Engineer: Which surface does this minibinder cover? The target is tRNA pseudouridine(55) synthase from a Euryarchaeota archaeon.

Target: MVHRKKVNEVKQSRSEKTYTIRFRGDGIDDQEKAEEAILSLSGQIIDQETPRRVSHRRASKTRRRKVTSIDKVSFDGEEIEVTLRCEAGTYVKELVHSDEGRTTPSVQSVLDADCEVIWLDVLEIHDD

Starting binder: DRIFIFKIDDDLDEDEMFDRAMELLEQLAARIGGTVRARYRYRNRNSKDGGDDDSYLIFEIKR

Here is the predicted structure of the unmutated complex.
Amino acid sequence: MVHRKKVNEVKQSRSEKTYTIRFRGDGIDDQEKAEEAILSLSGQIIDQETPRRVSHRRASKTRRRKVTSIDKVSFDGEEIEVTLRCEAGTYVKELVHSDEGRTTPSVQSVLDADCEVIWLDVLEIHDD
Amino acid sequence: DRIFIFKIDDDLDEDEMFDRAMELLEQLAARIGGTVRARYRYRNRNSKDGGDDDSYLIFEIKR
């Protein structure tokens, strides 16, 4: 059974993805400071408990996921658009809205502002 | 050229579903000599009395 476990490990080595995410942040007073806070997540490892939205399908556990990079942050009123790369298995919606603290740190936590995802889109799938 | 659109409920793991669909469609594309272009799109349409808050996987197999 050891060889079957190693096969599963190779198969679970899925590609990283780059997302563009648009979200609304409530109560952001200082855009430069907010940008610095969002960029502080770049290169960090986050802890994600099983999201509430999928909890009836997945056992409760905590996953460690790398936010590989955040390349772009732009502001349009209360709406913010970011481009970020993260490893496979990352719950990107919860990375933004924190899922009531089940994802830590999160965009919501570093901004200290309520965040709601408006849309997200996959820009790139990385083959390495 | 064929386009495949999958609506994904909010309670599903969209990242896993995207990867599974890509694997299957890449296998199909290889058999017919094509390549897969793929896109995942989420829109928050949740309004009072409103529409679905669902995700869409959009794939095109080009030959």

Analyst: It covers a largely hydrophobic strand, target E116 to V122, and a basic patch that includes R14, K17, R53 and K93. The binder's second strand pairs with that strand, while an acidic loop and helix face the patch. Every structure and effect here is a computer prediction, with no binding measurements behind it.

Engineer: Call the running best design the parent. What does E23→R do?

Analyst: It is predicted to be harmless, with no gain, so the parent stays. Neither side chain at this helix position holds a target contact, though binder D15 and D19 lose their salt bridges to target R14.

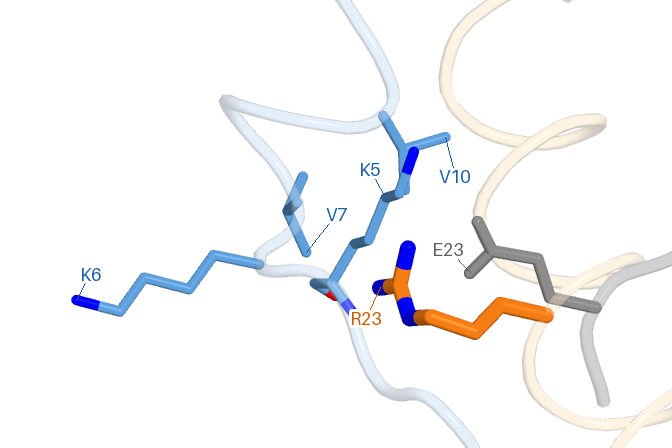
E23→R, with the old side chain gray, the new one orange, and target K5, K6, V7 and V10 blue. Each close-up shows one of several predicted models, with close polar atoms joined by dashes; a bond that most other predictions lack is treated as absent in the text.

Engineer: And Y42→I, on the second strand?

Analyst: That variant ranks worse. Y42 rests against target K93, V117, W119 and L120 and pairs backbones with L120. With isoleucine, the binder cannot be placed reliably, perhaps because a smaller, branched side chain cannot span that surface.

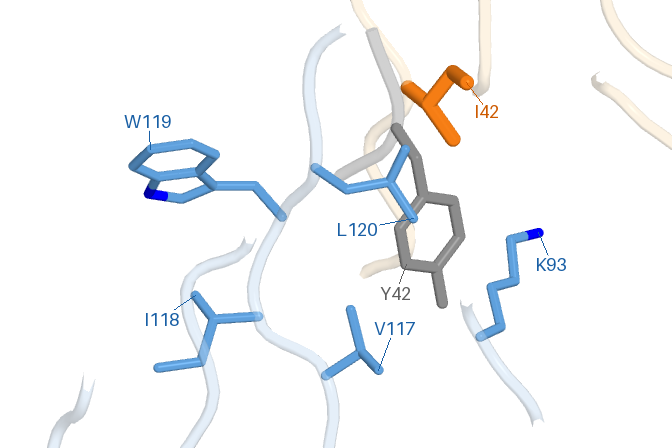
Y42→I laid onto the parent's pose, with target K93, V117, W119 and L120.

Engineer: What about its neighbor, R41→K?

Analyst: The swap is predicted to be tolerated, ranking about level, and is not kept. Arginine forms a salt bridge with target D121, whereas lysine only grazes L120 and D121, so that bridge appears dispensable.

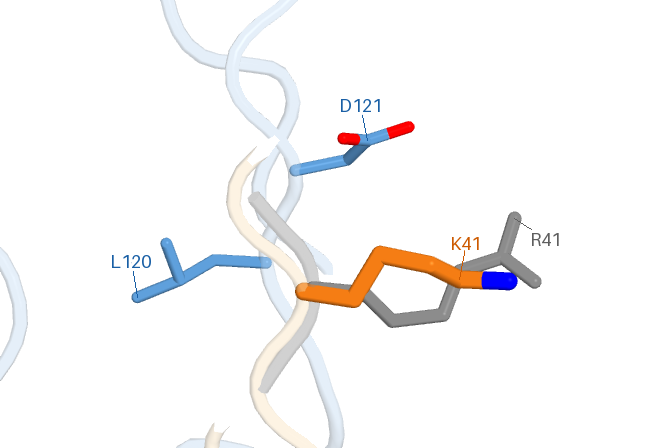
R41→K, with target L120 and D121.

Engineer: How does R39→L fare on the same strand?

Analyst: It gives a predicted loss. R39 also bridges to target D121, and the leucine variant has no dependable placement. Removing a positive charge near that acid may contribute.

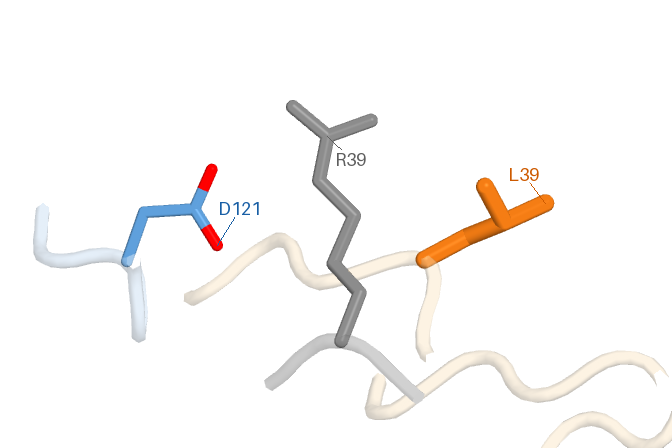
R39→L laid onto the parent's pose, with target D121.

Engineer: What happens with D11→H, in the acidic loop?

Analyst: It ranks better and becomes the parent. Aspartate hydrogen-bonds to target H56 and bridges to R57, while histidine simply lies against H56. Binder D10 loses its links to target R53 and K93, but binder E14 gains a salt bridge to K93, D15 gains one to R53, and D13 meets target V54. The benefit may come from this rearrangement.

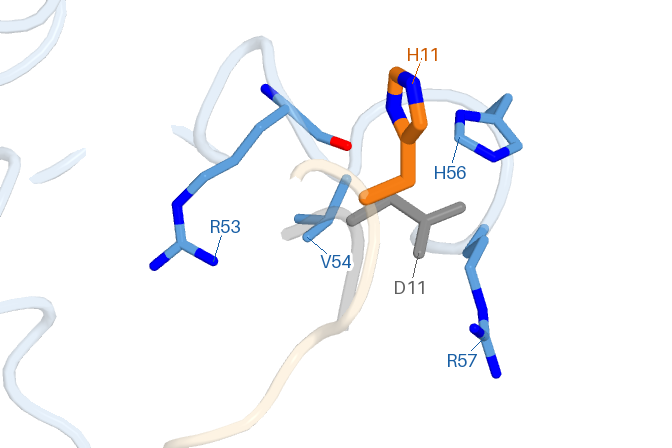
D11→H, with target R53, V54, H56 and R57.

Engineer: Suppose L12→A, R39→H and N44→Q come together.

Analyst: They are predicted to be very damaging. In the parent, L12 makes a backbone hydrogen bond to target R53, R39 now only brushes D121, and N44, just past the strand, hydrogen-bonds to the backbone of target V117 and I118. The variant's position is uncertain, and no single swap can be blamed.

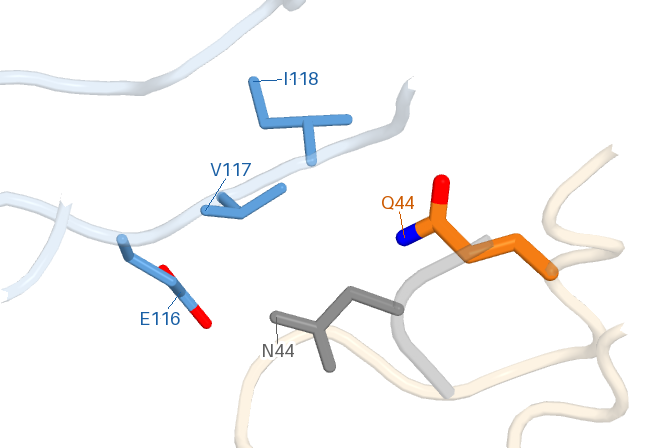
N44→Q laid onto the parent's pose, with target E116, V117 and I118.

Engineer: And E23→R on the current parent?

Analyst: Here it ranks far worse. Glutamate skims target R14, and arginine skims S13. Binder E14 and D15 lose their new salt bridges, while D10 and D15 regain bridges to target K93 and K17, respectively. Position 23's own contacts don't explain so large a drop.

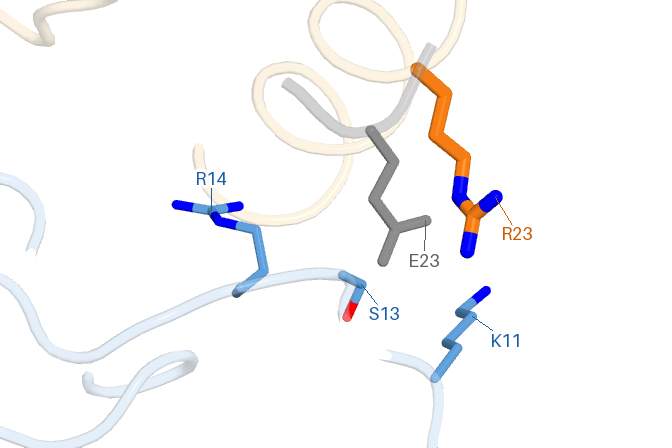
E23→R, with target K11, S13 and R14.

Engineer: What comes of E16→H, R39→M and Y40→F?

Analyst: A large predicted loss. The parent's E16 and R39 hardly reach target R58 and D121, but Y40 nestles against Y19, L120 and V122 and pairs backbones with V122. The variant has no trustworthy pose, and the missing hydroxyl cannot be separated from the charge changes.

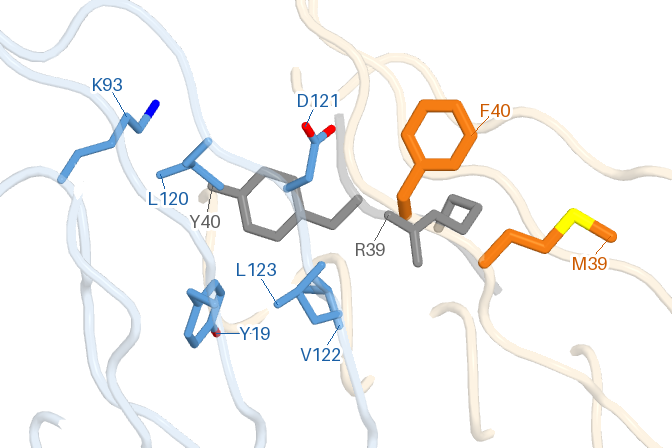
Y40→F and R39→M laid onto the parent's pose, with target Y19, L120, D121 and V122.

Engineer: What does N44→S do alone?

Analyst: It is predicted to be very harmful. Asparagine sits against target I118 and bonds to the backbone there and at V117; with serine, the docking is unresolved. Serine is also polar, but is probably too short to secure this end of the strand pairing.

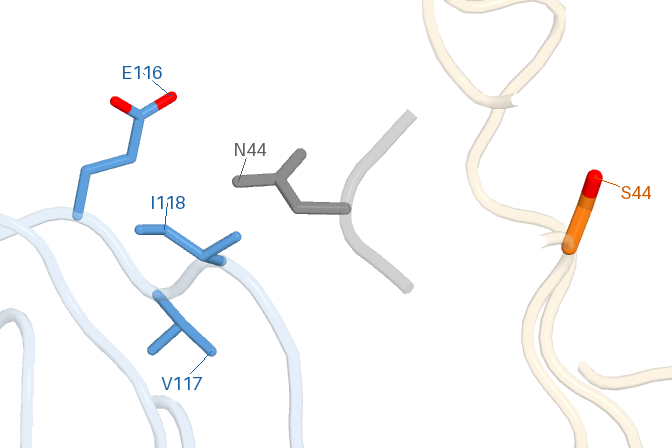
N44→S laid onto the parent's pose, with target E116, V117 and I118.

Engineer: How about D15→Q, E23→R and Y40→M?

Analyst: This variant ranks far better, and all three swaps pass into the new parent. On the helix, D15 bridges to target R53 and touches Y91. The longer, neutral Q15 lies along target G89, T90 and Y91, hydrogen-bonding to K17, Y19 and the T90 backbone. R23 has no lasting contact, and M40 keeps the pairing and packing with target V122 but leaves Y19 and L120. Binder D10 also recovers its links to R53 and K93. Glutamine, which both donates and accepts hydrogen bonds, is a plausible contributor, but its effect is not isolated.

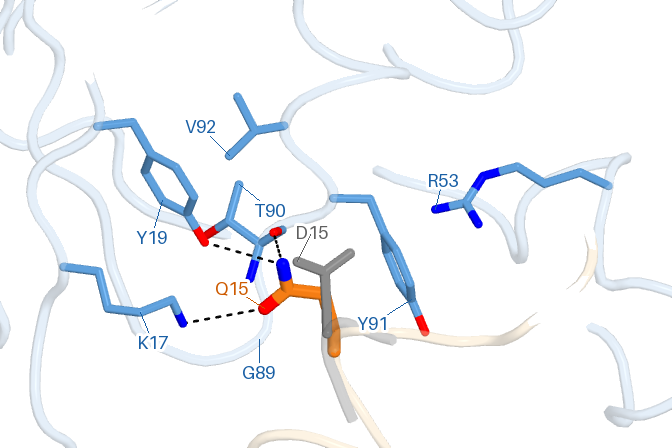
D15→Q, with target K17, Y19, R53, G89, T90 and Y91.

Engineer: And L12→A with E14→Q and R39→V?

Analyst: Together they bring a large predicted loss. The parent holds target R53 through the L12 backbone and an E14 salt bridge, while R39 merely grazes V122. Neutralizing E14 could matter, but with three swaps and no reliable placement, the cause stays open.

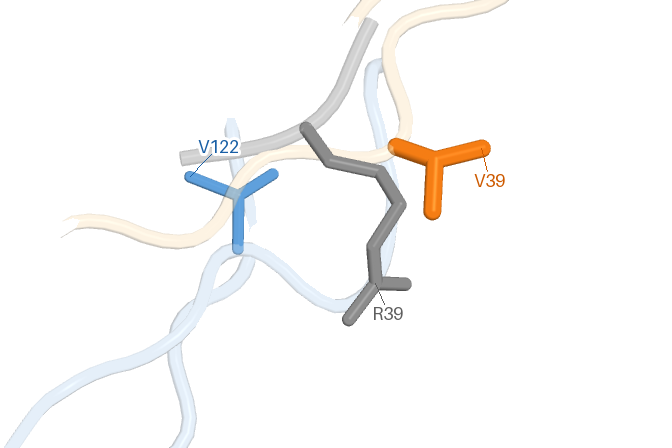
R39→V laid onto the parent's pose, with target V122.

Engineer: What is the effect of M40→N?

Analyst: It is predicted to be severely damaging. Methionine leans on target V122 where the backbones pair, and asparagine leaves the binder without a convincing pose. A short polar amide probably suits both the strand and that hydrophobic neighbor poorly.

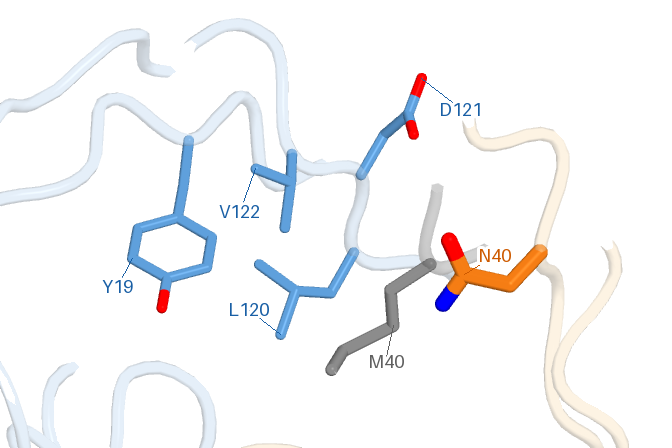
M40→N, with target Y19, L120, D121 and V122.

Engineer: Where do E16→D, R23→L and M40→I lead?

Analyst: To a variant that ranks far worse. D16 keeps the salt bridge to target R58 without glutamate's packing, and L23 just reaches Q12. The pose shifts: I40 pairs with target L120 instead of V122, and binder D10 loses R53 and K93. A slipped strand register may be the cost, though it cannot be pinned on isoleucine alone.

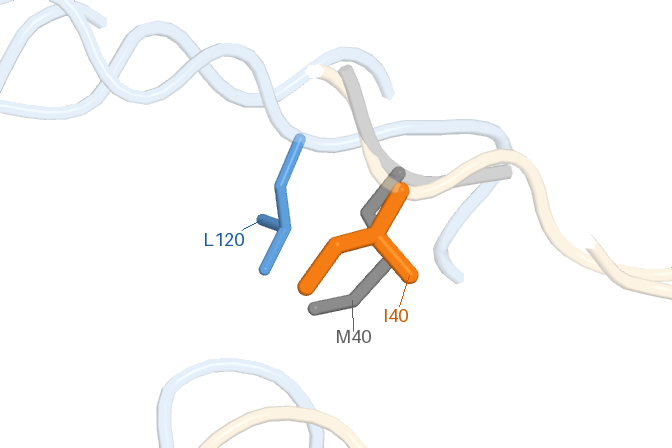
M40→I, with the old binder laid onto the new pose and target L120 drawn.

Engineer: What about R23→K, R41→L and K48→Y?

Analyst: The combination is predicted to be very harmful. Position 23 still has no stable partner. L41 presses against target D121, which arginine only brushes, and loop residue 48 loses its faint touch on R24. Binder D49 loses its bridge to R24, though also its proximity to the like-charged E79, and D13 leaves target V54. Those losses, or a nonpolar group against an acid, might be responsible.

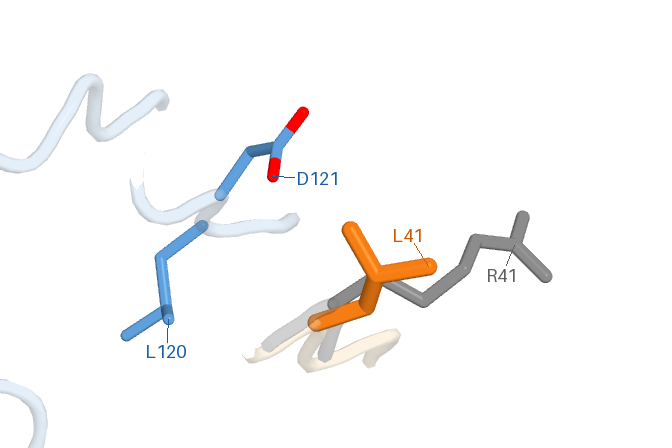
R41→L, with target L120 and D121.

Engineer: And E26→R, farther along the helix?

Analyst: That is a predicted gain, and the variant becomes the parent. Glutamate has no persistent contact, whereas arginine lies against target Q12, hydrogen-bonds to S15 and forms a salt bridge with D127. Its length and positive charge seem to extend the interface to an acid that glutamate would repel.

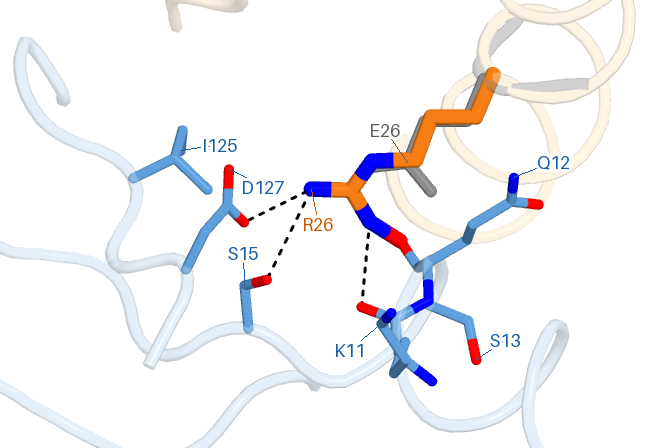
E26→R, with target Q12, S15 and D127.

Engineer: How does E14→S compare?

Analyst: It ranks far worse. Glutamate bridges to target R53, which serine scarcely reaches. Binder Q15 also loses its contacts with target K17, G89 and T90, although D19 gains a bridge to K17. The E14 bridge may help seat the start of the helix.

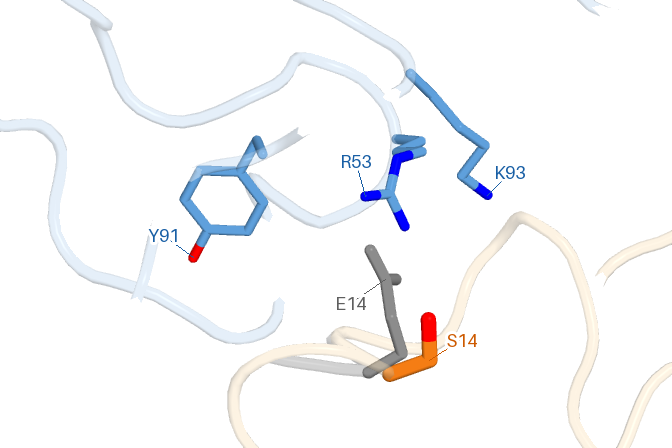
E14→S, with target R53, Y91 and K93.

Engineer: Which design comes out best overall?

Analyst: The one carrying D11→H, D15→Q, E23→R, E26→R and Y40→M. It ranks far better than the start, and its interface is predicted with confidence.

Final binder: DRIFIFKIDDHLDEQEMFDRAMRLLRQLAARIGGTVRARMRYRNRNSKDGGDDDSYLIFEIKR

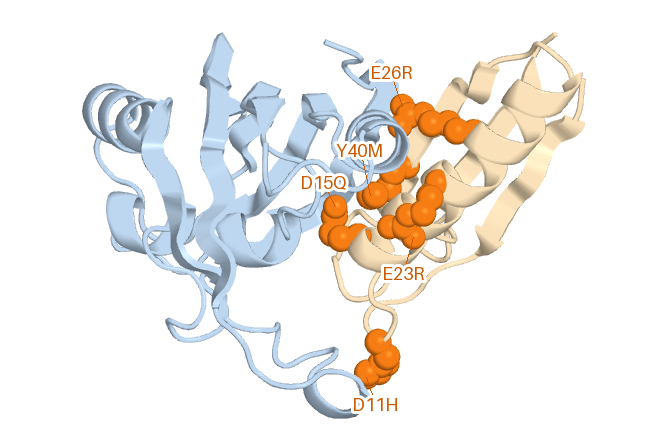
The final complex, with the target pale blue, the binder pale orange and the side chains changed from the start as orange spheres.

Engineer: So what does this target want from a binder?

Analyst: The predictions favor a strand paired in register with target I118, L120 and V122. Along it, they favor methionine at binder position 40, where tyrosine also packs, a broad aromatic side chain such as tyrosine at 42, and asparagine at 44. Against the basic patch, they favor acids at binder 10, 14 and 19, facing target K93, R53 and R14. Yet acid is not preferred everywhere: histidine ranks better at 11, the best design has a hydrogen-bonding glutamine at 15, and arginine at 26 reaches target D127.

The predictions argue against shortening binder residues 14, 42 or 44, placing a short polar residue at 40, or replacing R39 with leucine. They also caution against judging a swap apart from its parent, since E23→R is harmless in one setting, very damaging in another, and present in the best design.